Designing a nanobody against a DUF306 protein

The target is the DUF306 domain-containing protein from Aureimonas frigidaquae.

Target sequence: MALTLGLAAPLPALAQDGDTSGAAAPVGAWLVQTIEGAPTDAGVETTLVITPGGRASGTGGCNRFNAEAMIDGEQIHFGQAMATRMACQEAAMRQEAGFFAALSNITAWRVLEDGRLELTDAVGQAVLTLTRGQSA

Starting nanobody, numbered sequentially along the chain: QVQLQESGGGLVQAGGSLRLSCAASGNTSGIDGMGWYRQAPGKEREFVAGIFEDLTLYADSVKGRFTISRDNAKNTVYLQMNSLKPEDTAVYYCAAEDGDSFTDYWGQGTQVTVSS

In silico complex, binder last:
């Protein structure tokens, strides 16, 4: 059978032969563990859902948000987040602001050996580190 | 427009269980995620659990005790709450997101009260 393995970057949908899994990274539902190297506050959850159709959504810590997500092989870019405008305590507002600012710095993704997703900037420095949600 | 209707709240003793339901109606074709948030008196609204496609997310405070599930045929999500504690007392809100319109929808909330 044909032979020529393309040199294209791994496609998000190509998990493996015969696999019926629904989602391959970076598509999925994720919990944010670190933002720009700093751990999230234990009392403030930040979530990120990335769809195959190019949408990102979740909560930044206080407000829900939506943004465009452009996935191209190992690259990913986020558009400007649209978010609700609730007021929360300072820790939640600070984490959320940091998260929204961080999204604009992201240019690529990779999966770590322990299975976490890492979203990186143009020089390969981690911007977000995330754990995958459980299968329903 | 999408309407969300929560049900299943009430008063329960610590250690007990409740099952919340949230039914989505209206133009639901764009809904691609649903979940639960809660707000206790004097506290901020916080994420509890969400379901998106075949994946679930849980807040650390409820992992192992709460289970979110979905009936795809009915556009309904459920939150099974076991081993309830007084700190789970809150108004629980259903939320749904429509990926086609970038619109979030919220239910009116249902009160859960856990007494010791």
């Amino acid at each position: 059978m044909a032979l020529t393995l393309g040199l294209a970057a791994p496609l998000p949908a190509l998990a493996q032969d015969g696999d019926t899994s629904g989602a391959a990274a970076p598509v999925g539902a994720w919990l944010v563990q670190t933002i720009e190297g700093a751990p999230t506050d234990a009392g403030v959850e930040t979530t990120l859902v990335i769809t195959p159709g190019g949408r990102a959504s979740g909560t930044g810590g206080c407000n829900r948000f939506n943004a465009e997500a452009m996935i191209d092989g190992e690259q990913i870019h986020f558009g400007q987040a649209m978010a609700t405008r609730m007021a929360c305590q300072e820790a939640a507002m600070r984490q959320e602001a940091g998260f929204f600012a961080a999204l604009s710095n992201i240019t690529a993704w990779r999966v770590l050996e322990d299975g976490r997703l890492e979203l990186t900037d143009a020089v390969g420095q981690a911007v977000l580190t995330l754990t995958r949600g459980q299968s329903a | 427009q999408v309407q969300l209707q929560e049900s299943g709240g009430g008063l329960v003793q610590a250690g007990g269980s409740l099952r919340l339901s949230c039914a989505a109606s209206g133009n639901t074709s764009g809904i691609d995620g649903m979940g639960w948030y809660r707000q206790a008196p004097g506290k901020e609204r916080e994420f509890v659990a969400g379901i998106f496609e075949d994946l679930t997310l849980y807040a650390d405070s409820v992992k192992g005790r709460f289970t979110i599930s979905r009936d795809n045929a009915k556009n309904t999500v459920y939150l099974q709450m076991n081993s309830l504690k007084p700190e789970d007392t809150a108004v629980y809100y259903c939320a749904a997101e429509d990926g086609d319109s970038f619109t979030d929808y919220w239910g009116q909330g249902t009160q859960v009260t856990v007494s010791s």

Every structure and binding outcome here comes from computation, not measurement.

1. T56Y and Y58F alter the binder's CDR2 loop. Thr56 hydrogen-bonds to the backbone of target Gln134 and rests against Ala136, while Tyr58 grazes target Leu31 and Gln134. Is this design predicted to be a stronger binder? Result: No, weaker, so the starting nanobody remains the parent. Both new rings meet the target's tail, but position 56 keeps only its backbone-to-backbone hydrogen bond. Losing the other bond may outweigh the added packing.

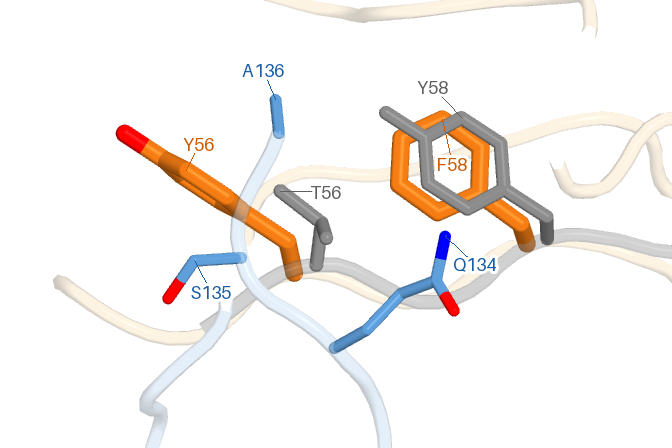
T56Y and Y58F near target Gln134, Ser135 and Ala136, with old side chains gray, new ones orange and target residues blue. These views use one predicted model apiece and draw its polar contacts as dashes; the text goes by what most predictions agree on, which may be fewer bonds.

2. D32M replaces the CDR1 aspartate that forms a salt bridge with target Arg55. Does it improve predicted binding, or is it a liability? Result: It's a serious liability. The design cannot be placed reliably on the target, perhaps because neutral methionine cannot pair with the arginine.

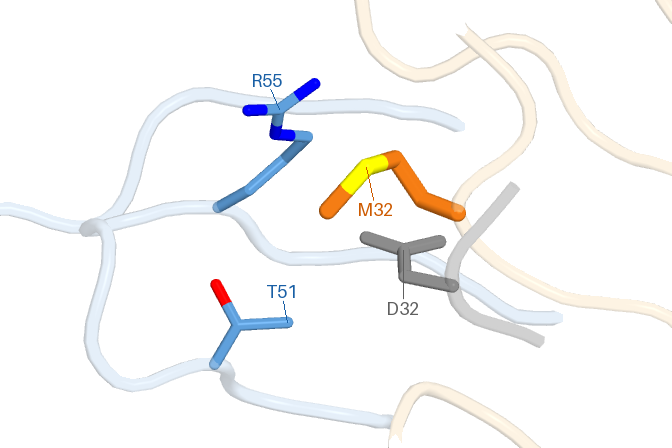
D32M beside target Thr51 and Arg55.

3. D54I and E97L remove two acids. In CDR2, Asp54 bonds backbone to backbone with target Ala136; in CDR3, Glu97 forms salt bridges with target Arg55 and Arg64 and a hydrogen bond with Ser57. Would the predictions prefer this design to the parent? Result: No, they favor the parent by far. No dependable complex emerges. Leucine seems ill suited to two arginines, though either substitution could be responsible.

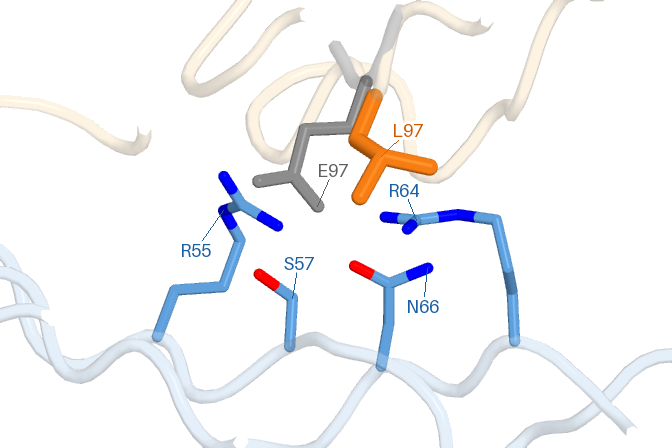
E97L overlaid on the parent's pose, with target Arg55, Ser57 and Arg64.

4. D32M and E97D change both binder acids that pair with target Arg55, neutralizing one and shortening the other. Does predicted binding go down? Result: No, it goes up, and this becomes the parent. Met32 has no steady partner, and Asp97 bonds to target Ser57 without the salt bridges in this model. Binder Phe52 gains contact with target Gly28 and Ala29, and binder Phe102 with target Ala67. Since D32M alone fares badly, E97D makes the difference alongside Met32, possibly by letting the surfaces settle closer.

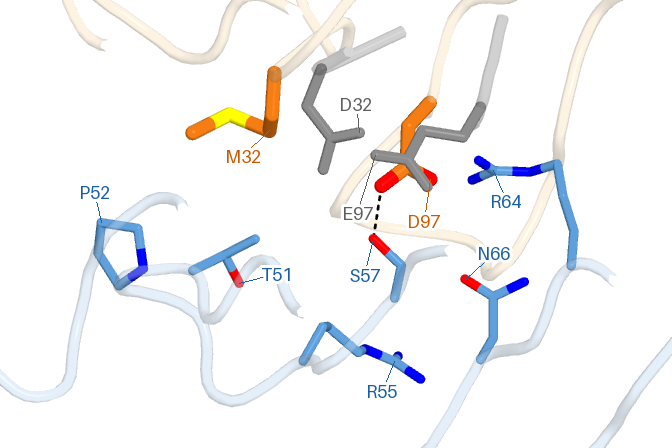
E97D and D32M among target Thr51, Arg55, Ser57 and Arg64.

5. Next come D54Y and F102Q. Asp54 now hydrogen-bonds to target Ser21 as well as Ala136, and Phe102 in CDR3 lies against target Arg55, Asn66, Ala67, Glu68 and Met82. Is the pair bad news for modelled binding? Result: Yes, binding suffers badly. The placement is uncertain, so crowding at 54 and lost aromatic packing at 102 are only guesses.

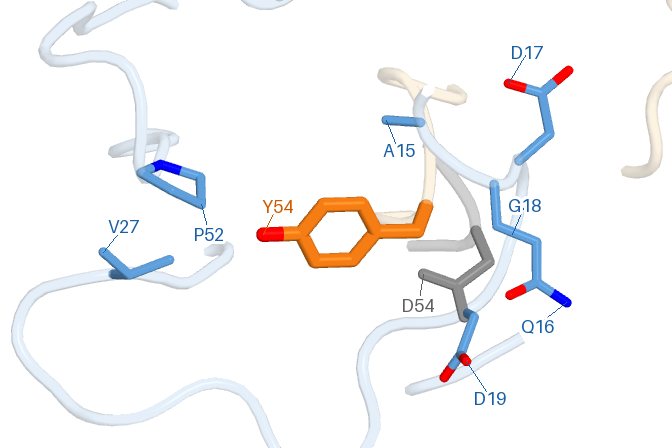
D54Y near target Ala15 through Asp19, Val27 and Pro52.

6. F52Y, D54G and L57R all fall in CDR2. Phe52 touches target Gly28, Ala29, Val49 and Thr51, Asp54 holds Ser21 and Ala136, and Leu57 nestles against target Ala29, Trp30, Leu31 and Thr47. Does the design gain or lose predicted affinity? Result: It loses a great deal. There is no trustworthy structure, but a charge on Leu57's largely nonpolar patch is a plausible cause.

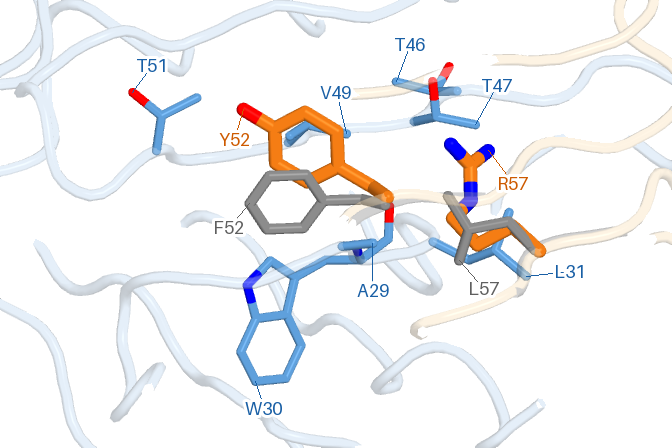
F52Y and L57R overlaid on the parent's pose, with target Ala29, Trp30, Leu31 and Val49.

7. D54G and F102P remove the aspartate beside target Ser21 and the ring spanning target Arg55, Asn66 and their neighbors. Is this a stronger binder in the model? Result: No, it's much weaker. The nanobody shifts: Gly54 only brushes target Ala136, Pro102 sits on target Met82 and Ala83, and binder Phe52 leaves target Gly28 and Ala29. Flexible glycine and rigid proline may each reshape their loops.

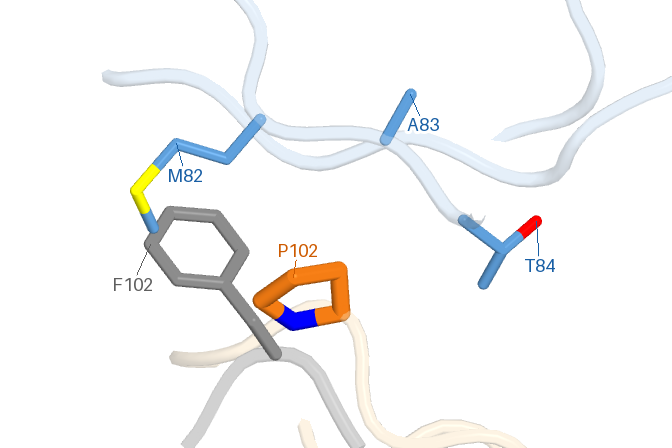
F102P near target Met82, Ala83 and Thr84, with the parent overlaid on the new pose.

8. D54S and D97S put serine in place of the aspartates that hydrogen-bond to target Ser21 and Ser57, respectively. Do they help predicted binding, or are they a liability? Result: They're a major liability. The complex is too uncertain to interpret, though serine may lack the reach and charge these sites favor.

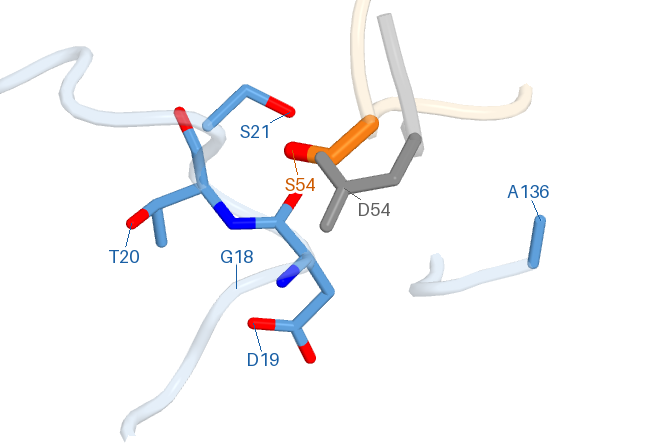
D54S overlaid on the parent's pose, near target Ser21 and Ala136.

9. G99Y adds a ring to CDR3 where glycine only skims target Arg55. Would this design be expected to engage the target better than the parent? Result: Yes, and it becomes the parent. Tyr99 lies against target Val49, Thr51, Arg55 and Ser57, hydrogen-bonding to Ser57 and, through its backbone, to Arg55. It probably fills vacant space with a side chain suited to this partly polar surface.

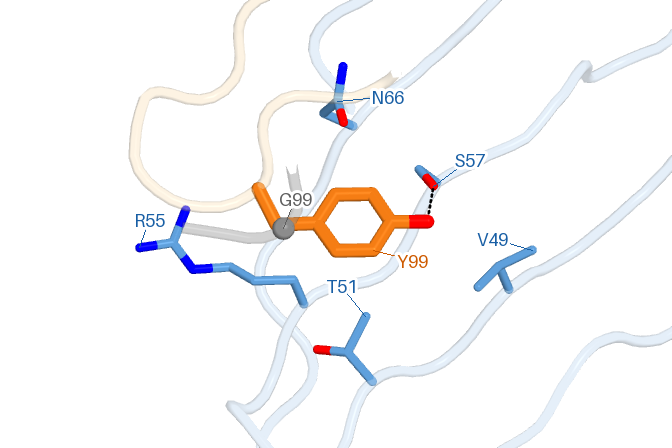
G99Y with target Val49, Thr51, Arg55 and Ser57.

10. D54S now comes alone, at an aspartate that leans on target Ser21 and bonds to the Ala136 backbone. Does computed binding drop? Result: Yes, it drops. Ser54 keeps the backbone bond but loses the Ser21 contact, suggesting that the aspartate side chain itself contributes.

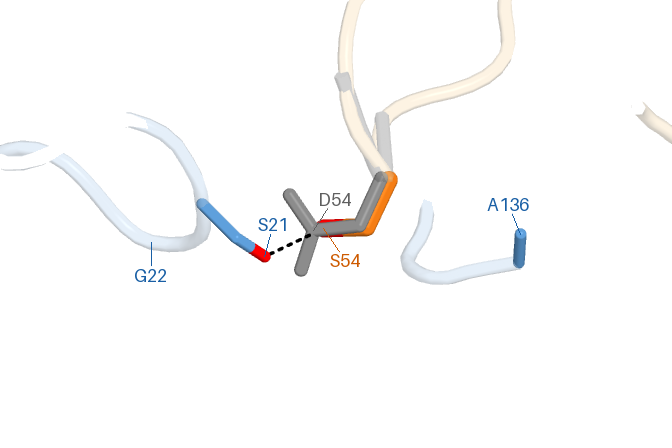
D54S beside target Ser21, Gly22 and Ala136.

11. D54W, Y58S and D97A come together. Asp54 adjoins target Ser21 and Ala136, Tyr58 rests on target Gln134, and Asp97 bonds to target Ser57 and, in this parent, pairs with Arg64. Is this bad news for predicted binding? Result: Yes, very bad. No reliable arrangement is found. Alanine cannot make Asp97's polar contacts, but the other substitutions may also hurt.

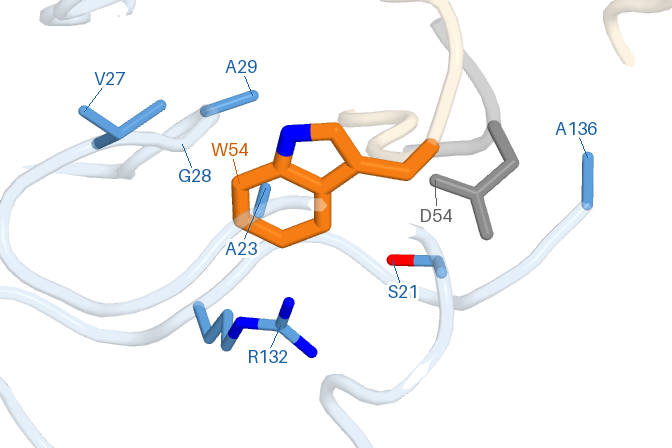
D54W overlaid on the parent's pose, among target Ser21, Val27, Arg132 and Ala136.

12. L55F, A59I and Y99V resize three contacts. In CDR2, Leu55 meets target Gly28, Ala29 and Arg132, and Ala59 meets target Glu45; Tyr99 covers the patch around target Val49 and Ser57. Is predicted affinity gained or lost? Result: Much is lost. With no credible pose, crowding in CDR2 and the missing tyrosine ring remain only possibilities.

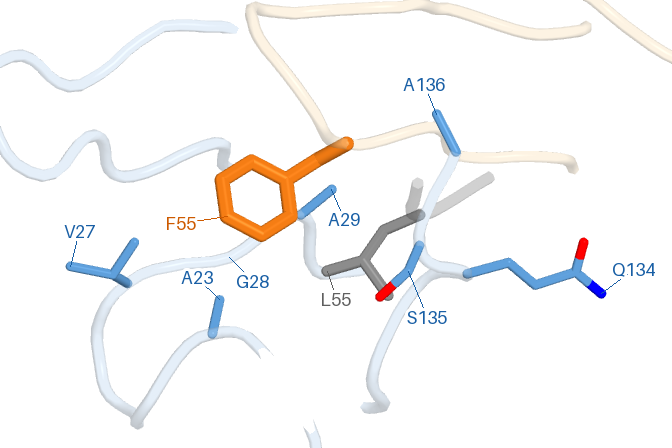
L55F near target Gly28, Ala29 and Gln134.

13. D54G, D100F and T103V remove polar side chains. Asp54 contacts target Ser21 and Ala136; in CDR3, Asp100 scarcely reaches target Arg55 and Thr103 has no steady partner. Would the predictions choose this design over the parent? Result: No, the parent is far ahead. The binding mode is unresolved. The loss fits other Asp54 replacements, but the CDR3 substitutions cannot be cleared.

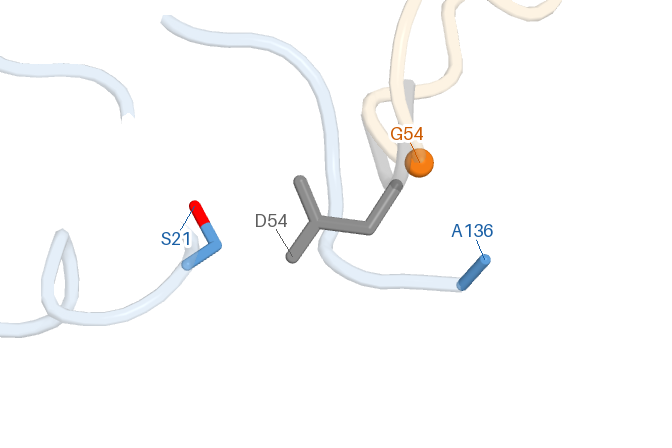
D54G overlaid on the parent's pose, with target Ser21 and Ala136.

14. L57Y, D97S and D100R change the leucine on target Ala29, Trp30, Leu31 and Thr47, the acid holding target Ser57 and Arg64, and the acid near target Arg55. Does modelled binding go down? Result: Yes, sharply. No convincing complex forms. Making CDR3 more positive beside two target arginines may cause repulsion, and tyrosine may fit the leucine's site poorly.

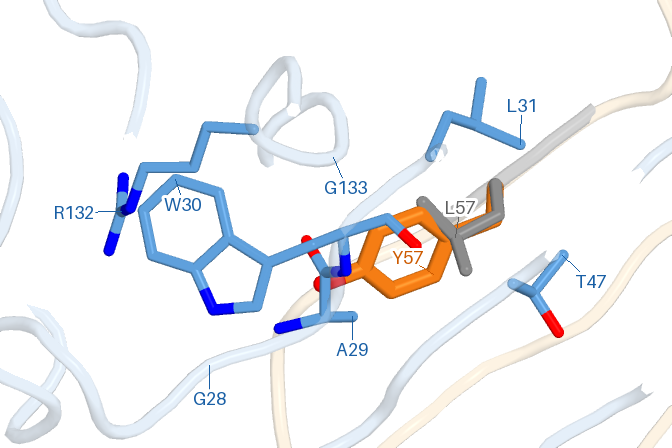
L57Y overlaid on the parent's pose, with target Ala29, Trp30, Leu31 and Thr47.

15. E53L, Y99G and F102K span two loops. Glu53 in CDR2 grazes target Ala23 and Pro52, Tyr99 covers target Val49, Thr51, Arg55 and Ser57, and Phe102 lies on target Arg55 and Asn66 through Glu68. Is this bad news for predicted binding? Result: No, binding rises, and all three are kept. Leu53 settles against target Gly28 and Val49, binder Leu55 reaches target Gly133, and binder Asp97 adds a salt bridge to target Arg55. Gly99 and Lys102 make only glancing contact. The new packing and charge pairing may outweigh the lost rings, but no substitution can be credited alone.

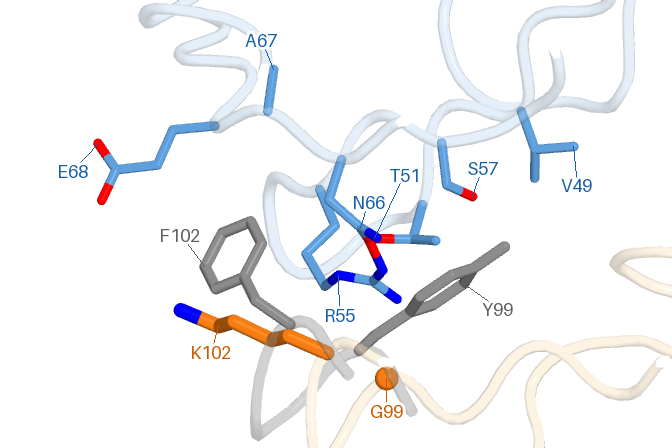
Y99G and F102K with target Val49, Arg55, Ser57, Asn66 and Glu68.

Design 15 is the best overall, predicted to bind far better than the start, with a confidently modelled interface. It carries D32M, E53L, E97D and F102K, with glycine restored at 99.

Final sequence: QVQLQESGGGLVQAGGSLRLSCAASGNTSGIMGMGWYRQAPGKEREFVAGIFLDLTLYADSVKGRFTISRDNAKNTVYLQMNSLKPEDTAVYYCAADDGDSKTDYWGQGTQVTVSS

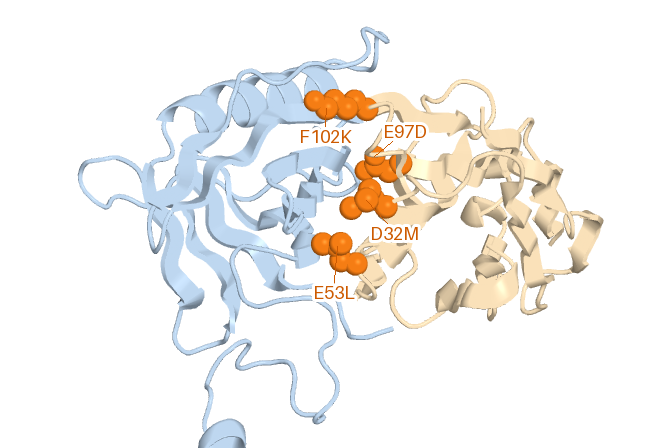
The final complex, with the target pale blue, the binder pale orange and side chains that differ from the start as orange spheres.

What does this target want? The predictions favor a hydrophobic CDR2 face, with Phe52, Leu53, Leu55 and Leu57 covering the target's strands at Gly28 through Leu31, Thr47 and Val49. Beside them, binder Asp54 and Thr56 hydrogen-bond to the backbone of target Ala136 and Gln134.

They also favor acids facing the target's arginines: a short Asp97 for Arg55 and Arg64, and Asp104 for Arg64. The binder's framework helps, with aromatic Tyr37 and Trp106 against target Arg64, Phe47 on target Glu45 and Thr47, and Glu44 on target Cys88 and Gln89. Tyrosine at binder position 99 helps in one setting, yet the best design has no ring at either 99 or 102.

The predictions argue against replacing Asp54, since every design that does so falls behind, and against D32M without E97D. Removing the charge at 97 or putting a charged or bulkier residue at 57 also looks unfavorable, although that evidence comes only from combined substitutions.